# A helical minibinder against a putative oxidoreductase

The starting design is a 63-residue minibinder with two helices and a loop-like tail, resting against the C-terminal region of its target, a putative oxidoreductase. All structures and binding outcomes here are computed, not measured, and reflect a model's assessment of the interface.

Target sequence: MNPPIEDWSGKRVWLLGASSGIGAALGRLLLARGARVAFSARNAARLAEVAGDGERALVLPCDAADHASLQAAWEKLLLAWGGVDVALYVAGDYLPMRAWDLDVERARQMIDINFAGAVSFAACVVPQLLRQGGGQIGFVASVAGYRGLPKSLIYGPTKAALINFAEALYLDLQAKGIGVRVINPGFVATPLTAKNDFAMPALLTPEQAAQETIDGFAGSAFEIHFPKRFTRVVKLLAHLPYRIYFPLLRRFVDR

Starting design: MTLKEVKRSLARLRAALRRAGDDDDDPEVKRLLQEFFDAFEEYLQDIIRDYEENGRKADNEDD

In silico complex, binder last:
Amino acid sequence: MNPPIEDWSGKRVWLLGASSGIGAALGRLLLARGARVAFSARNAARLAEVAGDGERALVLPCDAADHASLQAAWEKLLLAWGGVDVALYVAGDYLPMRAWDLDVERARQMIDINFAGAVSFAACVVPQLLRQGGGQIGFVASVAGYRGLPKSLIYGPTKAALINFAEALYLDLQAKGIGVRVINPGFVATPLTAKNDFAMPALLTPEQAAQETIDGFAGSAFEIHFPKRFTRVVKLLAHLPYRIYFPLLRRFVDR
Amino acid sequence: MTLKEVKRSLARLRAALRRAGDDDDDPEVKRLLQEFFDAFEEYLQDIIRDYEENGRKADNEDD
């Protein structure tokens, strides 16, 4: 379905959300594999630390929640490289919310970063990939997007929206020779997941998640998901009837 | 506990739900629900323990 990538040497890769977590680890790993990597996030100093001084690293600060900022970073990338081979939207924010603590402003901010920014990212990248007749775009979502989970009142819906968006993009672009990937990690140990007390045990380091992502690109699958023993269980959970699903989830929330 | 065993337990539960209709208090449904929950939890805990101790290695589909 998607073109496999086994050799990253010389590939032009744009990572939005690259200053920490999976994005930082992925950028470093891709540089080690010989790719040219453009690192984007808000924190310019952090990006510079992650990217290092090598000639294949390009630092392009931007705010994923600000379309004009994102477009300006894209234009700089285009000027420097003339195109892109793989563009990955990795940016995300997680704020646990319960129904009694619903904060509309914080929810809107999470929607802007986790989903609206991905729409802006695609709006910049897809026209270029169409002109090239090739390349790939991908989105790091989450197993939390498969179905509603405790403490994911807003986070879950934003990741579900990403998965659905990627599916629709795939349907539009696959026949035009453009790859579309969704990356659905299980729970990864990051500063983001450190805010989660119970329901989402960390299964992977950011470095392990980056390696799984690269390994997934060597295949042709639309969905890159890992670790597979865990993600298959979550997929089973996501297809349960509500009469089974809600009582099961209650065992993980109460007490 | 294997995923096949979890899926078999689920299949039995789904069949019981079809027979019972909207009767959430059906004794067979309650029993099979508990059996499925125990199997699912055991399988999930085994996965988490394996990744905490051994990392990705156990993620092979081709056993």

Residues numbered 200 and above belong to the target, and those up to 63 to the binder. The binder's helix 1 covers Leu236, Leu240 and Ile244. Helix 2 follows a hydrophobic strip from Ile244 past Phe252 and Phe230 to Pro227, forming salt bridges with Arg251 and Arg229 along the way. The tail reaches Glu212, Lys228 and Arg232. Each mutant is made from, and compared with, the best design so far, called the baseline.

## The hydrophobic face of the helices

Combining Leu10Ser, Leu44Gln and Glu61Lys is a large loss for predicted binding. In the baseline, Leu10 lies against Leu236 and Leu240, Leu44 meets Phe230 and Phe252, and Glu61 pairs with Arg232. The mutant cannot be placed reliably on the target. Making the leucines polar and reversing the charge could each hurt, but their effects cannot be separated.

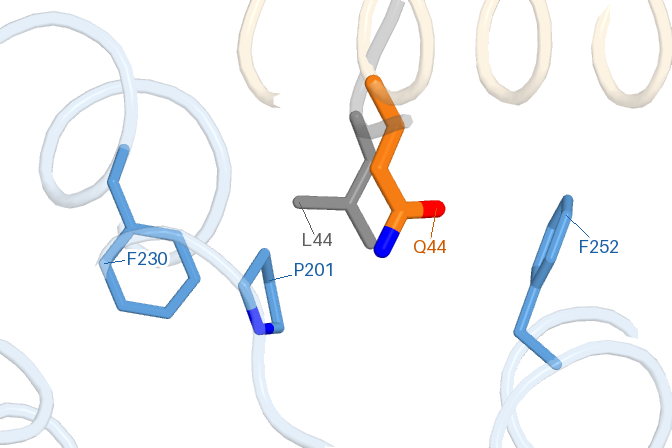
Leu44Gln near Pro201, Phe230 and Phe252, with the old side chain gray, the new one orange and target residues blue. In every panel, a dashed line is a polar contact in that particular model; the description keeps to bonds found in a majority of the models.

Predicted affinity after Ile47Lys stands far below that of the baseline. Ile47, on helix 2, rests against Arg229 and Phe230, and with lysine there the model finds no convincing bound arrangement. A positive charge probably fits poorly between an aromatic ring and an arginine.

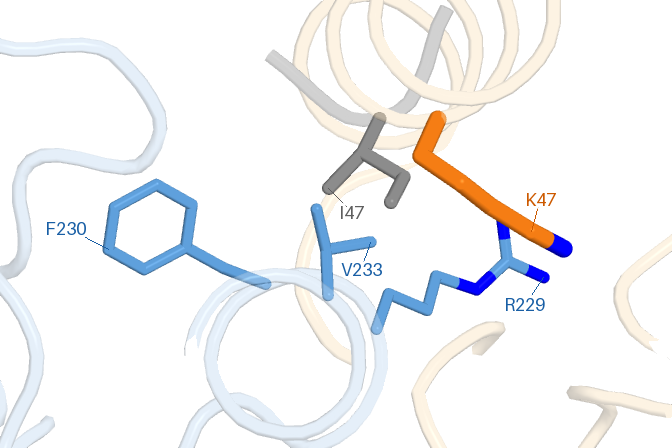
Ile47Lys beside target Arg229, Phe230 and Val233.

## The tail and the charged contacts

With Arg56Lys installed, the binder is expected to perform about as well as the baseline, which stays in place. Arg56, in the tail, touches Leu204 and forms a salt bridge with Glu212, whereas lysine makes no lasting contact. The arginine's interactions therefore seem to be worth little overall.

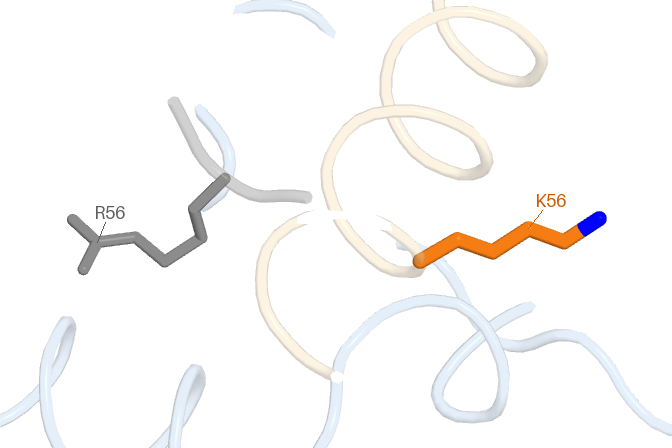
Arg56Lys, with the old binder laid onto the new pose.

Arg14Tyr, Ile47Glu and Asp59Trp together send predicted binding down. On helix 1, Tyr14 settles against Pro241 and Ile244, where arginine only grazed the target. Glu47 exchanges packing against Arg229 and Phe230 for a salt bridge to Arg229. Trp59 gives up the aspartate's hydrogen bonds to the backbone of Lys228 and Arg229 and merely brushes Ala202. The binder also shifts, parting Leu44 from Phe230 and Tyr51 from Pro227. The new contacts apparently fail to repay these losses.

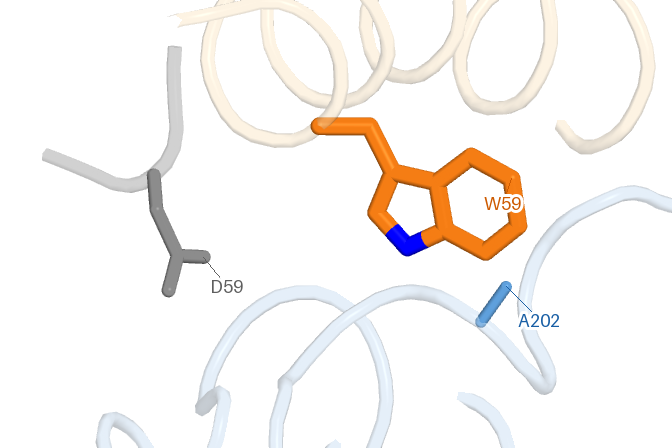
Asp59Trp near target Ala202, with the old binder laid onto the new pose.

Computed affinity following Asp38Thr, Phe40Leu and Glu61Asp turns out essentially unchanged, and none is kept. Positions 38 and 61 lose their salt bridges to Arg251 and Arg232, respectively. Leu40 retains the phenylalanine's contacts with Leu237, Leu248 and Phe252 but no longer reaches Val233. New interactions, including a hydrogen bond from Gln34 to Arg251, may compensate.

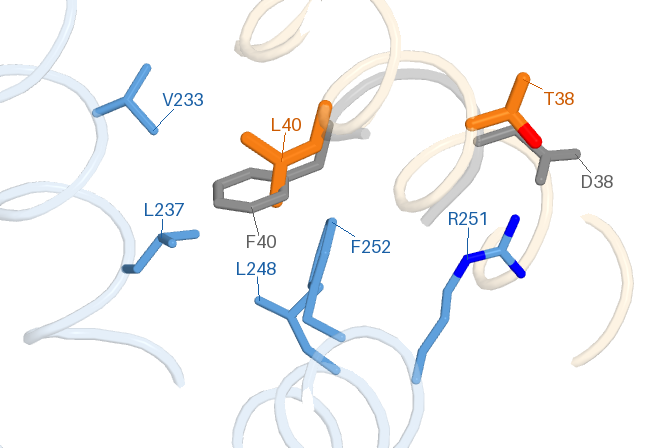
Phe40Leu and Asp38Thr with target Val233, Leu237, Leu248, Arg251 and Phe252.

## Where helix 2 meets the tail

Glu52Gln is a gain for predicted binding and joins the baseline. Neither side chain at this helix 2 position holds a steady contact with the target, so direct contacts do not explain the result. Removing the charge may act indirectly: neighboring Tyr51 now lies against Arg229 and hydrogen-bonds to its backbone, while Glu41 meets Phe252.

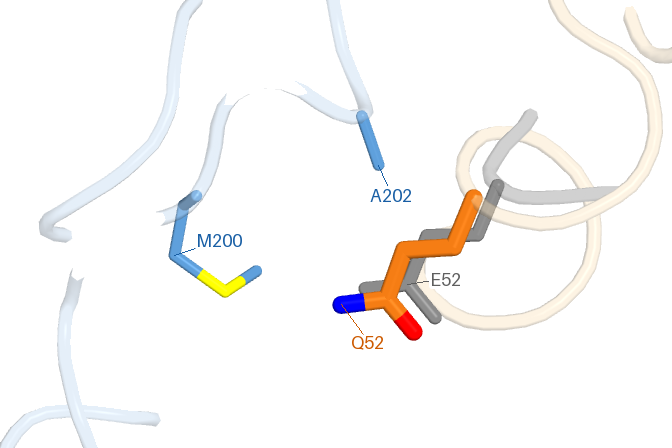
Glu52Gln with target Met200 and Ala202.

Modelled affinity after Ile47Val stands about level with the baseline, so isoleucine stays. Valine is one carbon smaller but still reaches Arg229 and Phe230. Alongside the charged replacements, this suggests that nonpolar character matters more here than exact size.

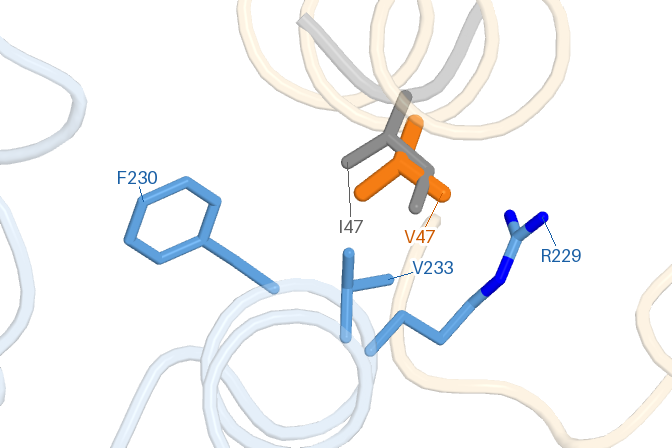
Ile47Val beside target Arg229, Phe230 and Val233.

With Arg56Leu installed, the design is predicted to be a better binder and becomes the baseline. Just before this replacement, Arg56 forms salt bridges with Glu212 and Asp215. Leucine instead nestles among Leu204, Gln208, Glu212 and Pro227, suggesting that compact hydrophobic packing suits this patch better than charge pairing. Tyr51 also gains a hydrogen bond to the Phe230 backbone, and Asp63 a salt bridge to Arg229.

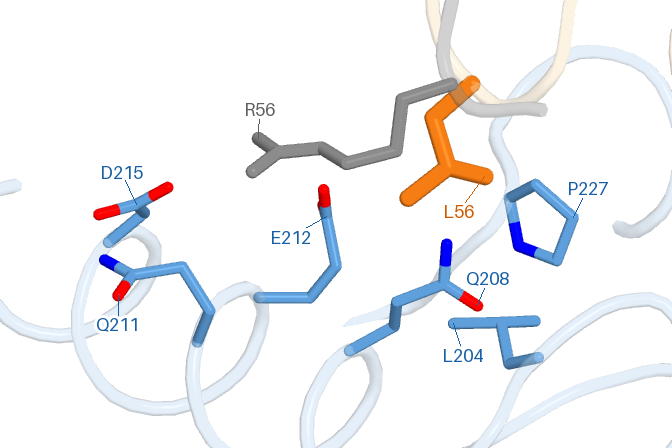
Arg56Leu among target Leu204, Gln208, Glu212, Asp215 and Pro227.

Leu56Tyr takes predicted binding down from this baseline. Tyrosine touches the same residues as leucine and adds a hydrogen bond to Glu212, but Tyr51 loses its packing against Phe230 and its hydrogen bonds to the target backbone. The larger ring may disturb a neighbor whose contacts matter more than the added bond.

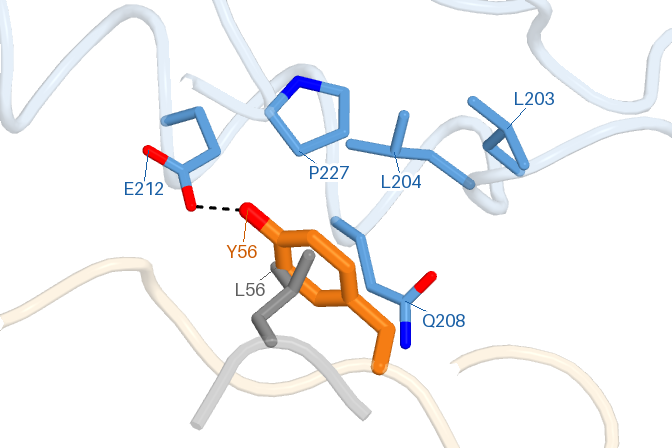
Leu56Tyr among target Leu204, Gln208, Glu212 and Pro227.

Tyr51Trp is a large loss for modelled binding. Tyr51 fits against Leu203, Pro227 and Phe230 while hydrogen-bonding to the backbone of Arg229 and Phe230. Tryptophan keeps only the Pro227 contact, and Leu56 comes away from Leu204 and Glu212. The bulkier indole, which has no hydroxyl, probably cannot reproduce the tyrosine's fit.

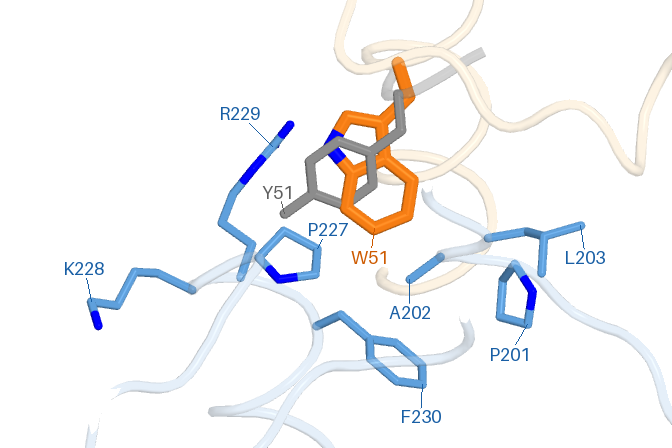
Tyr51Trp with target Leu203, Pro227, Arg229 and Phe230.

## Along the helices and around Arg229

Predicted affinity after Glu41Val, Tyr43Gln and Asp59Glu falls below the baseline's. On helix 2, Val41 still touches Phe252 but cannot form the salt bridge to Arg251, and Gln43 scarcely reaches Val233, which tyrosine covered. Glu59 preserves the aspartate's contacts, though Tyr51 loses its hold on Phe230. Any of the replacements could contribute.

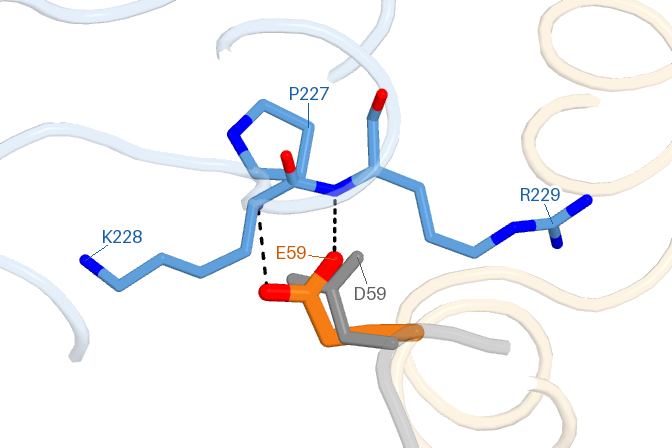
Asp59Glu beside target Pro227, Lys228 and Arg229.

With Leu44Phe in place, the design is expected to be a roughly equivalent binder, and leucine is retained. Phenylalanine keeps the contacts with Met200 and Phe230 and adds Val233. The site seems to accommodate a larger hydrophobic group without rewarding it.

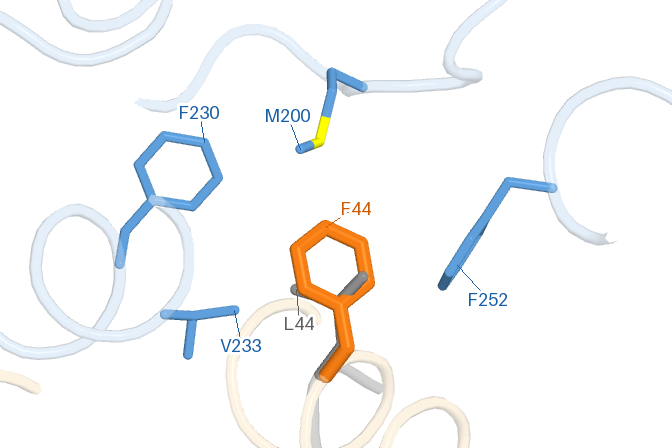
Leu44Phe among target Met200, Phe230, Val233 and Phe252.

Arg14Val, Leu17Ile and Tyr51Phe together move computed binding down. Val14 loses the arginine's contact with Pro241, while Ile17 meets Ile244 as leucine did. Phe51 stays against Leu203 and Pro227 but trades Phe230 for Arg229 and makes no hydrogen bonds to their backbone. The missing hydroxyl is a plausible cause, although it is not tested alone and the tail also loses salt bridges to Arg229.

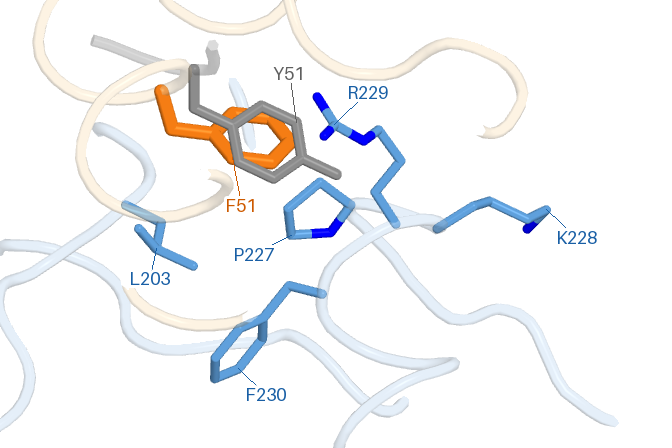
Tyr51Phe with target Leu203, Pro227, Arg229 and Phe230.

Predicted affinity following Asp50Trp turns out lower. On helix 2, Asp50 forms a salt bridge with Arg229, whereas tryptophan only leans against it. Hydrogen bonds from Tyr51 to Phe230 and from the Ala58 backbone to Arg229 also disappear. The negative charge may help hold the arginine in a position that suits its other partners.

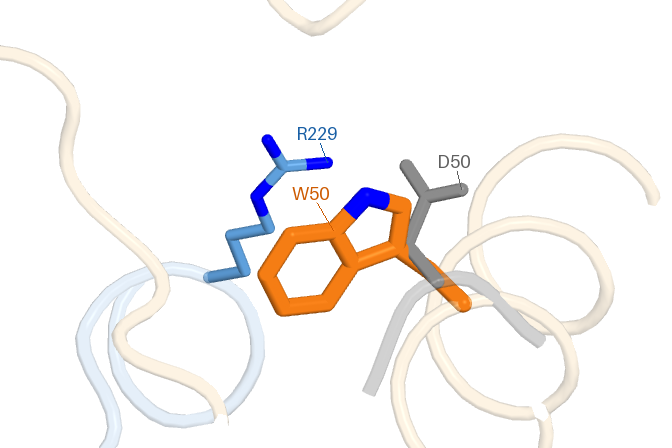
Asp50Trp beside target Arg229.

The combination of Phe37Met, Ala58Tyr and Asp63Asn is a gain for predicted binding and is carried forward. On helix 2, Met37 keeps the phenylalanine's contacts with Pro247, Leu248 and Arg251, and its backbone now hydrogen-bonds to Arg251. Nearby Leu33 also reaches Pro247. In the tail, position 58 loses its backbone hydrogen bond to Arg229, and positions 61 and 63 lose their salt bridges to it. Flexible methionine may let the helix seat better, but no single replacement can take the credit.

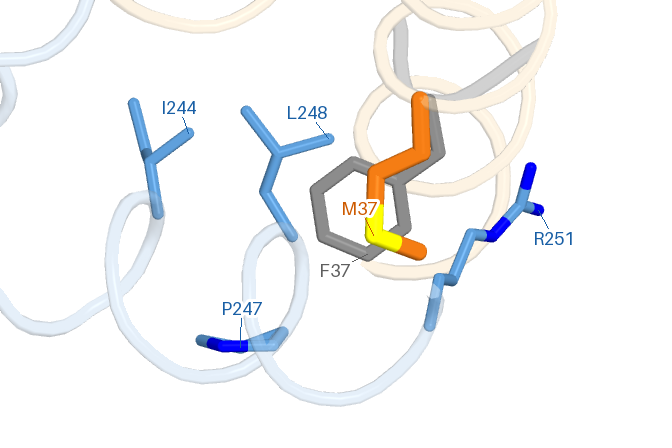
Phe37Met among target Ile244, Pro247, Leu248 and Arg251.

## The interface as a whole

The best design overall carries Phe37Met, Glu52Gln, Arg56Leu, Ala58Tyr and Asp63Asn. It is predicted to bind far better than the starting design, and its interface is modelled with confidence.

Final design: MTLKEVKRSLARLRAALRRAGDDDDDPEVKRLLQEFMDAFEEYLQDIIRDYQENGLKYDNEDN

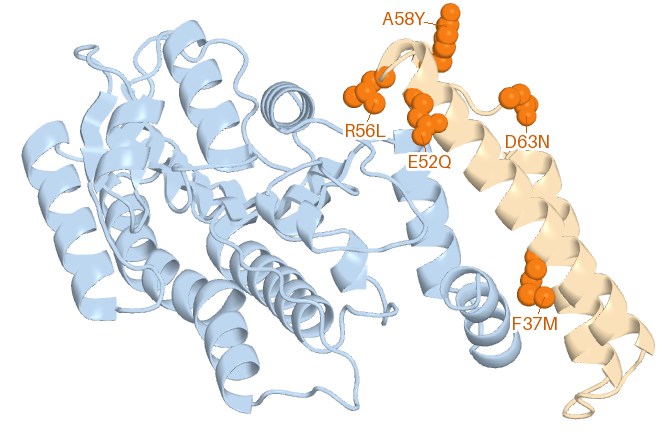
The final complex, with the target pale blue, the binder pale orange and side chains that differ from the start as orange spheres.

Against this target, the predictions favor a continuous hydrophobic face. Leu10, Leu13, Leu17, Leu33 and Phe36 cover the region around target Leu240 and Ile244, and nonpolar side chains at 37, 40, 44 and 47 continue toward Phe230. Size has some latitude, with phenylalanine tolerated at 44 and valine at 47.

Near target Pro227 and Arg229, the predicted preferences are narrower: tyrosine at 51 for packing and hydrogen bonds to the target backbone, aspartate at 50 for its salt bridge, compact leucine at 56, and glutamine over glutamate at 52. The favored design also keeps acidic residues at 41, facing Arg251, and at 59, facing the target backbone, though neither is tested alone.

The predictions argue against charge at 47, especially positive charge, against tryptophan at 50 or 51 and tyrosine at 56, and more tentatively against polar replacements in the hydrophobic face. They also discourage adding a contact at the expense of Tyr51's fit.